The binder covers a surface of PreQ(1) synthase from Actinomycetota that is made of β-strands, their adjoining loops and a flanking helix, and that mixes nonpolar with polar and charged side chains.

Target sequence: MEKANQEPVLGRPDSTPTTQIDTFSTEGPVESVHFRSSELTAVCPVTNQPDFYTIDISYSPESICIETKSLKLFLRTFEGVGIFAEHLAPRIANHLGEAVLVPVKVTLEQQIRGGIITTVTSVSNN

The starting design is a helical minibinder of 91 residues: MSLEERLREIAEVGKEEGKLDYEFESDENAFAWAFVYYYKGLFHGNKKYEKAYEMFKELYENSEELRELVKENYPVLYERLLARLEELEAQ

Computed backbone of the complex, before any changes:
């Protein structure tokens, strides 16, 4: 079986969205890392309308940190994906947790029309 | 051309640019999709939907009806749009 080339995303000229998460080593104690982004969208499976999210991601690295450009590109892979927020949050958390080998907490806030604001929090499986 | 027809055109352009596999069921869906291409260009620097972005931008700047539609349907994102546009003008 041949696996696809796993070249790092950092330095790619076209910045094509990819599921690959690049990482780098810590060089000293880091208590925690927190990312906040409003660049996440997906598709509501019921209405076929885009869902707009603000995402908060946090983790306490032991030795490995998430490289942010690869994270940005990974989040863009959901642009056309039909998925509920309650499934999206754990999918992102687990993917990132696998990359950094510590628990990753993800909170999604749906920015949609109407009166219901949905907030979903998930922590990655170990 | 009506606002709804223009928004449907923008949504179809963006769908083609993004190679997306969804279908429009209503003018409301077309509006939401047309708006997302503009939002992504304005806030995220996403150039994947460049033509749809430019079409929506022109319509938004020249149509009070569209500005009101965005405010009514996405009041939180509308406030962010106002702040972002002021930010760009200050540069």
């Amino acid at each position: 079986m041949e696996k696809a080339n796993q070249e790092p995303v950092l330095g790619r000229p076209d910045s094509t969205p990819t599921t690959q998460i690049d990482t780098f080593s810590t060089e000293g104690p880091v208590e925690s890392v927190h990312f906040r982004s409003s660049e996440l969208t997906a598709v509501c499976p019921v209405t076929n309308q885009p869902d707009f999210y603000t995402i908060d991601i946090s983790y306490s690295p032991e030795s490995i940190c998430i490289e942010t450009k690869s994270l940005k590109l990974f989040l863009r892979t959901f642009e056309g994906v039909g998925i509920f927020a309650e499934h999206l949050a754990p999918r992102i958390a687990n993917h990132l947790g696998e990359a950094v080998l510590v628990p990753v907490k993800v909170t999604l806030e749906q920015q949609i029309r109407g009166g219901i604001i949905t907030t979903v929090t998930s922590v990655s499986n170990n | 051309m009506s606002l709804e027809e223009r928004l449907r055109e923008i949504a179809e352009v963006g769908k083609e640019e993004g190679k997306l596999d969804y279908e429009f069921e209503s003018d409301e869906n077309a509006f939401a999709w047309a708006f997302v291409y503009y939002y992504k260009g304005l806030f995220h620097g996403n150039k994947k939907y460049e033509k749809a972005y430019e079409m929506f931008k022109e319509l938004y700047e020249n149509s009070e009806e569209l500005r009101e539609l965005v405010k009514e349907n996405y009041p939180v994102l509308y406030e962010r749009l106002l702040a972002r546009l002021e930010e760009l003008e200050a540069q």

All structures and binding effects described here come from computation, not experiment. Each step mutates the parent, meaning the best design so far, and a variant replaces it only if predicted to bind better. Mutated residues always belong to the binder.

The first step, A32I, enlarges an alanine in helix 2 that rests against target Q49 and P50. What it produces is much weaker predicted binding. The variant cannot be placed reliably on the target, which suggests that this site lacks room for a branched side chain.

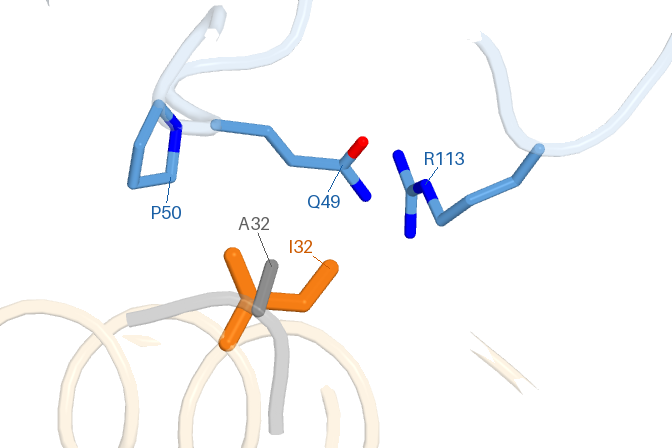
A32I, with the old side chain in gray, the new in orange, and target Q49, P50 and R113 in blue. Throughout, dashed lines are the polar contacts of just the one model drawn; the discussion ignores those that don't recur across predictions.

E25S/E28D changes a loop glutamate with no persistent target contact and shortens E28, which forms a salt bridge from helix 2 to target R113. The pair improves predicted affinity and is carried forward. D28 keeps the salt bridge and adds a hydrogen bond to target Q49, while S25 has no steady partner. Either the added bond or the removal of a negative charge could be responsible.

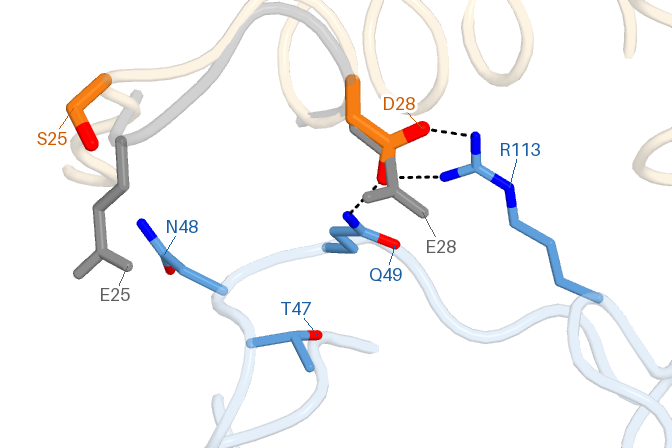
E25S/E28D with target T47, N48, Q49 and R113.

W33M/N73E replaces a helix 2 tryptophan, which lies against target V43 and P50 and hydrogen-bonds to the N48 backbone, and a helix 4 asparagine bonded to target R113. With these mutations, modelled affinity falls sharply. No credible complex emerges. Methionine lacks the broad ring and NH donor of tryptophan, a plausible cause, although N73E may contribute.

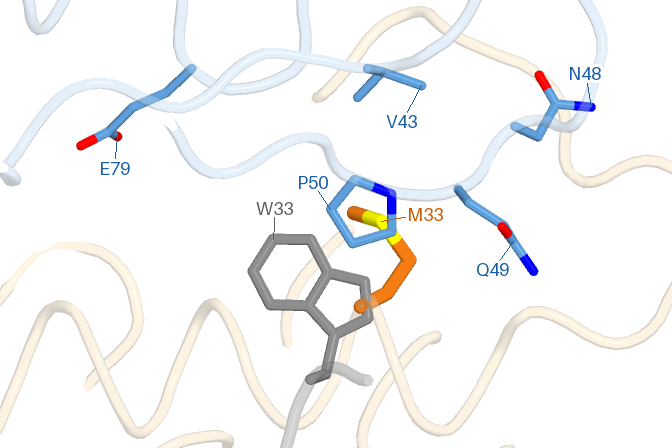
W33M with target V43, N48, Q49 and P50.

V36L lengthens a helix 2 side chain seated on target T41, P50 and F52. The resulting binder is predicted to be about as tight as the parent, which is retained. Leucine meets the same residues, so the site appears to accept either aliphatic side chain.

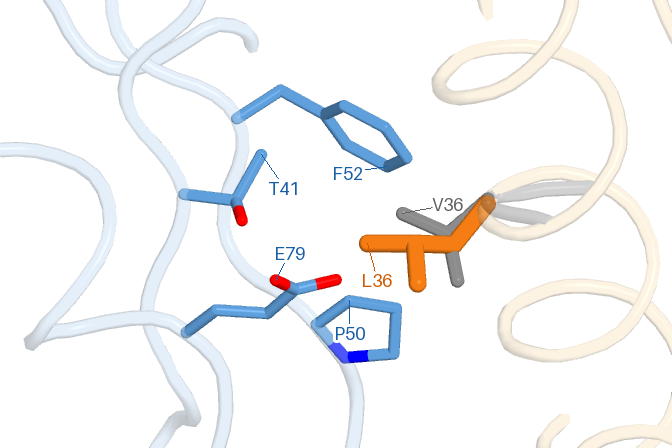
V36L with target T41, P50 and F52.

F43Y/Y49I alters F43, a helix 2 residue without a stable target contact, and loop residue Y49, which leans on and hydrogen-bonds to target E79. The pair is computed to be strongly affinity-reducing. The binder shifts, Y43 grazes target E39, I49 meets target L10, and binder K48 loses its salt bridge to target E79. Isoleucine cannot replace the tyrosine hydroxyl, so disruption around E79 is a likely factor, though neither mutation is tested alone.

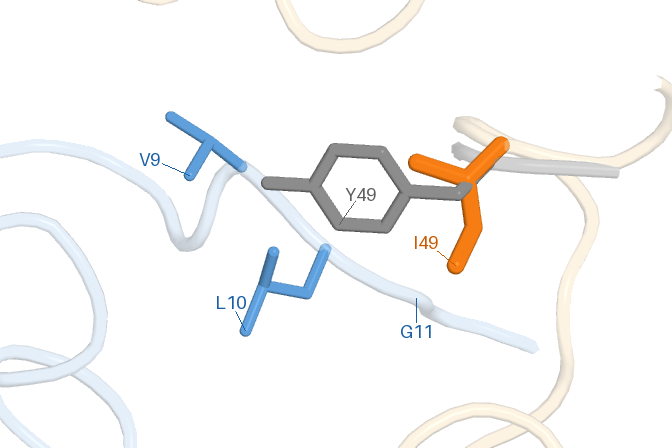
Y49I with target V9, L10 and G11.

N73M changes only the asparagine that touches and hydrogen-bonds to target R113. The predicted result is weaker binding. Methionine still lies against the arginine but forms no hydrogen bond, implying that the polar amide supplies something that packing does not.

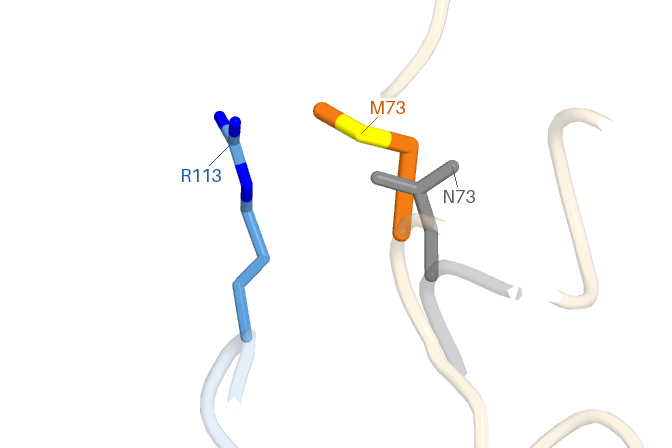
N73M beside target R113.

F31Y adds a hydroxyl to a helix 2 ring that only brushes target R113. This greatly weakens predicted affinity, and no dependable binding mode is found. So marginal a contact does not explain the loss; the hydroxyl may disturb the binder's own packing.

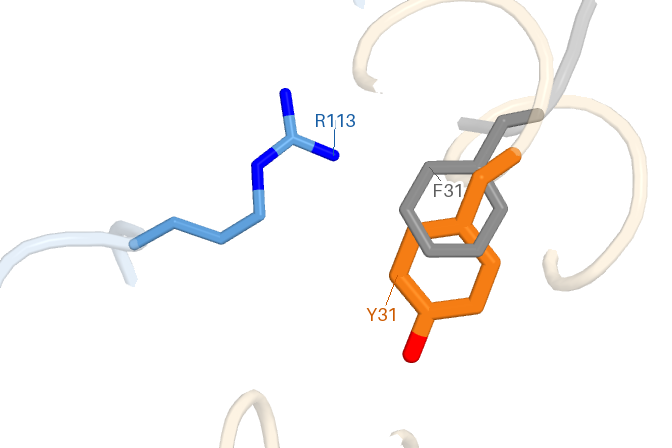
F31Y beside target R113.

D28S/H44W removes the carboxylate that engages target Q49 and R113 and enlarges a helix 2 histidine resting on target E39. When both changes are made, expected affinity drops steeply. S28 hydrogen-bonds to the same partners without a salt bridge, and W44 bonds to target E39 and touches R76, while binder V36 and K40 lose some contacts. The missing charge, the added bulk or both may be at fault.

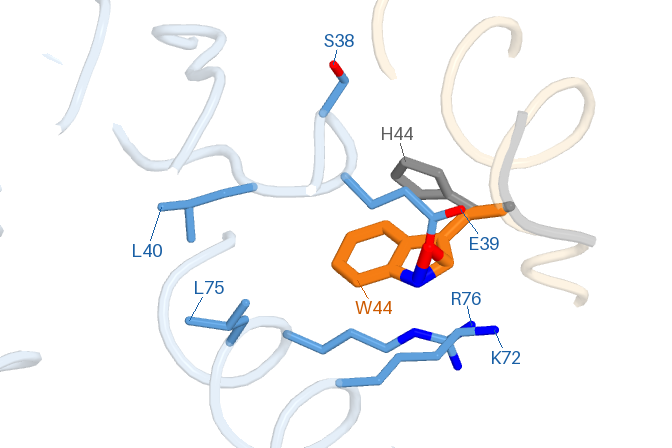
H44W with target S38, E39 and R76.

In F35I/H44K, the same histidine changes together with a helix 2 phenylalanine that lies on target F52. The variant is modelled as a far looser binder than the parent and has no well-defined position on the target. Loss of aromatic packing and a new positive charge near target R76 are both possible reasons.

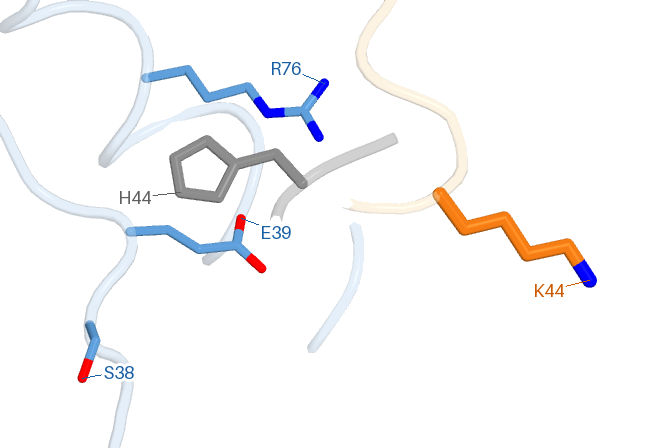
H44K with target S38, E39 and R76.

F43L exchanges a helix 2 ring that has no lasting target contact for a smaller aliphatic group. The mutation is predicted to be affinity-enhancing and joins the parent. L43 has no steady partner either, but binder H44 gains contact with target S38 as binder V36 loses contact with target T41. The benefit is probably indirect, perhaps through the seating of the helix.

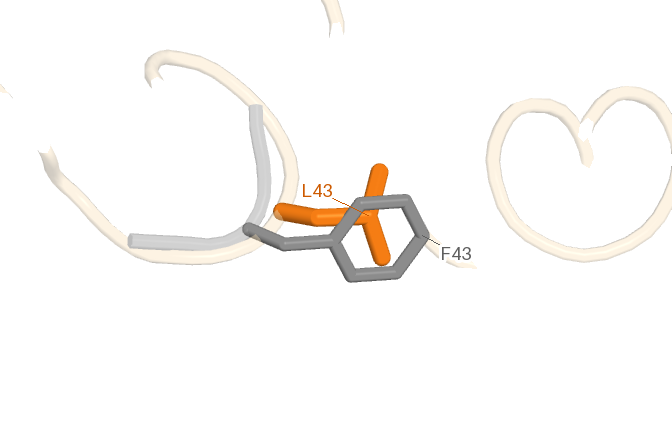
F43L, with no target residue near enough to be drawn.

L20V/N29D alters a loop leucine that skims target G80 and a helix 2 asparagine that hydrogen-bonds to target Q49 and the T47 backbone. Together they yield weaker computed binding. V20 makes no regular contact, and D29 keeps only the bond to Q49. Aspartate cannot donate a hydrogen bond to a backbone carbonyl, which may matter, although an effect of L20V is not excluded.

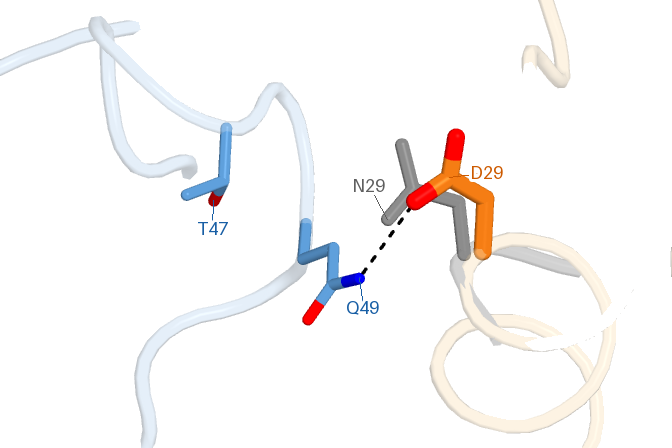
N29D with target T47 and Q49.

D21Y/N73W puts aromatic rings in place of a loop aspartate with no steady target partner and the asparagine bonded to target R113. The combination lowers predicted affinity. Y21 remains unengaged, and W73 lies against target Q49 and R113 without hydrogen bonding. Binder D28 and Y74 lose their contacts with target Q49 and R113, respectively, suggesting that the large ring crowds its neighbors.

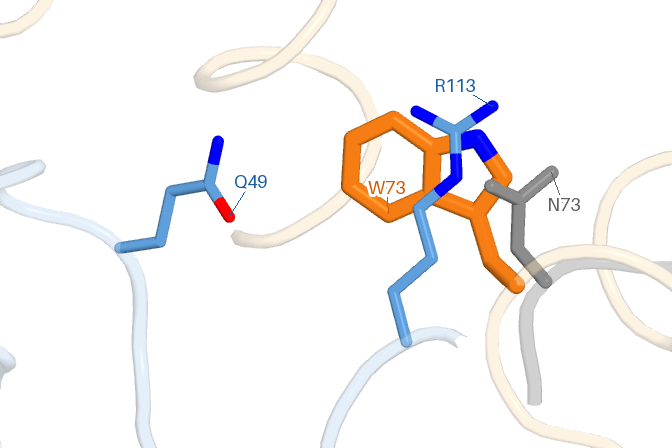
N73W with target Q49 and R113.

D28E restores the original glutamate where aspartate engages target Q49 and R113. Here modelled affinity is essentially preserved, and the parent keeps D28. Glutamate retains the salt bridge and packs against R113 but gives up the bond to Q49. That bond thus seems dispensable, and the earlier gain may owe something to E25S.

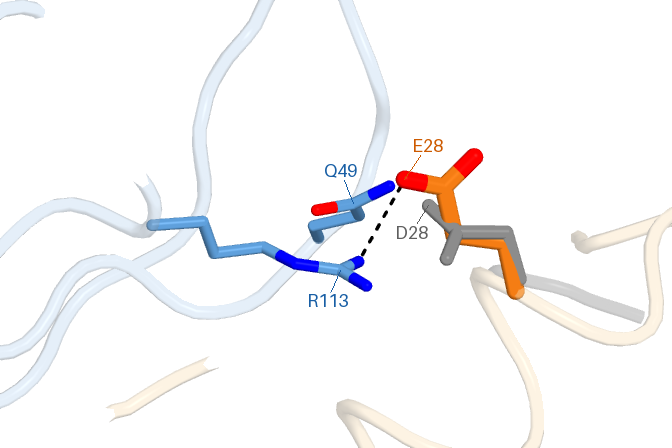
D28E with target Q49 and R113.

N29T substitutes, on its own, the asparagine that reaches target Q49 and the T47 backbone. This binder is expected to hold the target more loosely than the parent does. Threonine maintains the Q49 contacts but, like aspartate, misses T47, possibly because its reach is short. Binder H44 also parts from target S38, and binder R80 from target T54, so the cost may be spread across the interface.

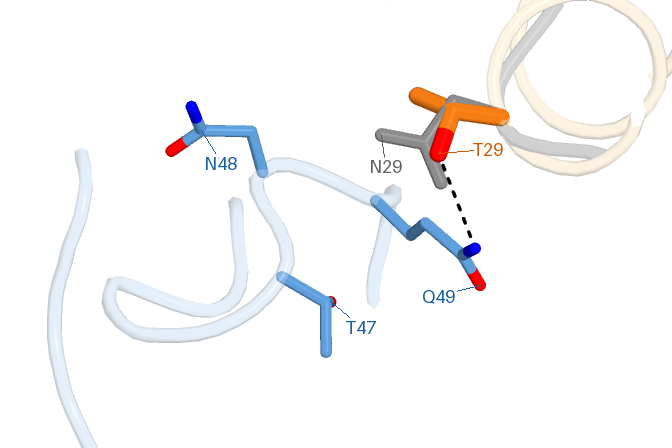
N29T with target T47, N48 and Q49.

K40R replaces a helix 2 lysine that forms a salt bridge with target E79 and hydrogen-bonds to target T41 and the E39 backbone. The prediction marks it as affinity-enhancing, and the variant becomes the parent. Arginine keeps the salt bridge and the T41 bond, and trades the backbone of E39 for that of E79. Its broad guanidinium group probably spans these partners better while preserving the charge.

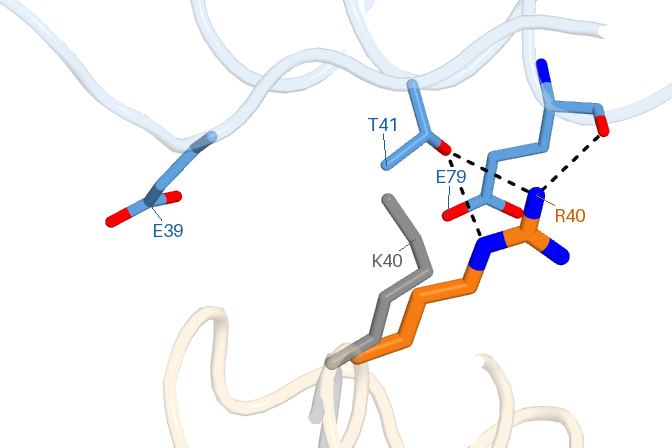
K40R with target E39, T41 and E79.

R40E reverses the charge of this arginine, which links target T41 and E79. What follows is far weaker predicted binding, with no trustworthy arrangement of the two proteins. Repulsion from target E79, in place of a salt bridge, is the likely reason.

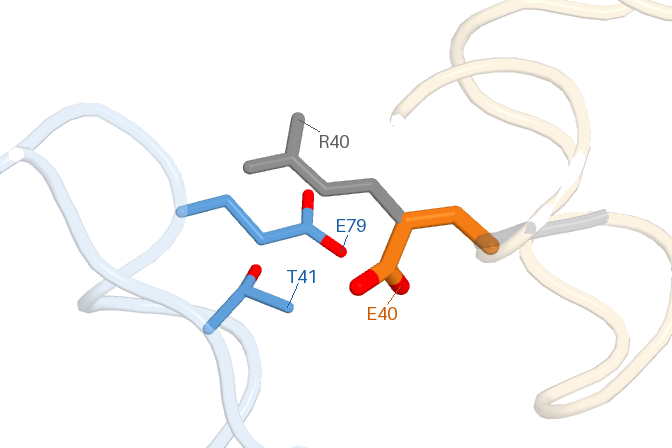
R40E with target T41 and E79.

R40Q/Y74F neutralizes the same arginine and removes the hydroxyl from a loop tyrosine lying against target F52 and R113. The pair severely weakens computed affinity, and the binder's placement becomes uncertain. This fits a need for positive charge at position 40, though the share of Y74F is unknown.

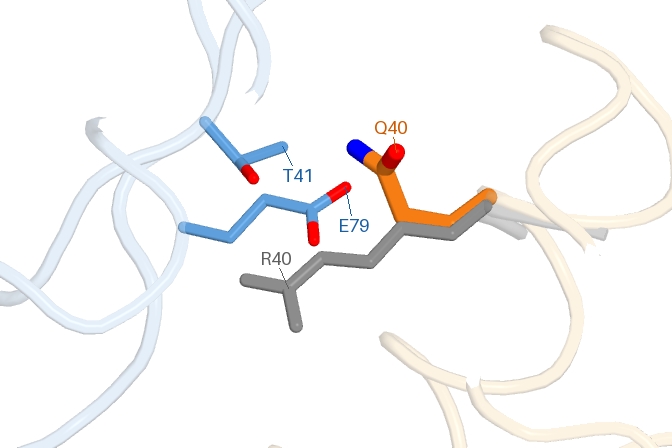
R40Q with target T41 and E79.

A32E/R40G puts a carboxylate on the small residue touching target Q49 and deletes the side chain that holds target T41 and E79. With both in place, predicted affinity plunges. The binder adopts a different orientation, in which E32 hydrogen-bonds to the backbone of target G114 and G40 scarcely reaches target F52. Crowding at position 32 and lost charge at position 40 would each agree with earlier steps.

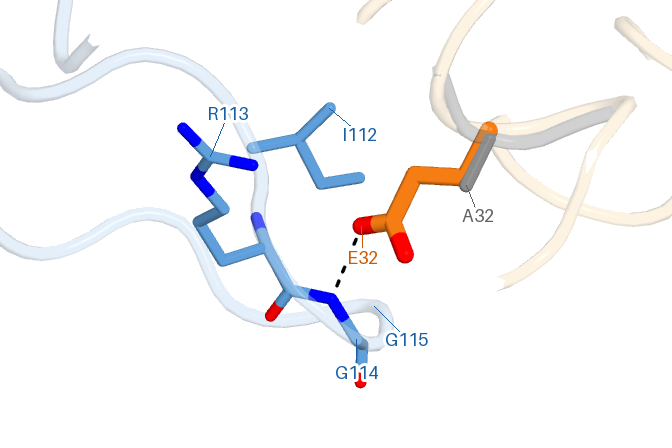
A32E with target I112, R113, G114 and G115.

The best design overall carries E25S/E28D/K40R/F43L and is predicted to bind far better than the starting design.

Final sequence: MSLEERLREIAEVGKEEGKLDYEFSSDDNAFAWAFVYYYRGLLHGNKKYEKAYEMFKELYENSEELRELVKENYPVLYERLLARLEELEAQ

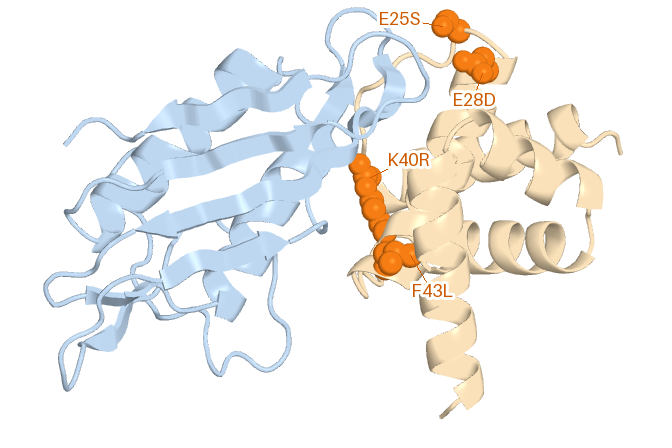
The final complex, with the target in pale blue, the binder in pale orange and the side chains that differ from the start as orange spheres.

Against this target, the predictions favor a helix that lays a nonpolar face over target V43, P50 and F52. On the binder, that means a small residue at position 32, valine or leucine at 36 and, judging from paired mutations, aromatic rings at 33 and 35. Binder Y39, Y74 and L77 complete the cover over target F52.

Around this patch, the predictions favor complementary charges and hydrogen bonds. Target E79 is best met by arginine at binder position 40, with Y49 alongside. Target Q49 and R113 suit either acidic residue at binder position 28 and asparagines at 29 and 73, although the bond from N29 to target T47 is absent from the final model. Just off the interface, leucine is preferred to phenylalanine at 43. The changes to avoid are bulk at 32, tyrosine at 31, replacement of either asparagine, and reversal or, probably, removal of the positive charge at 40.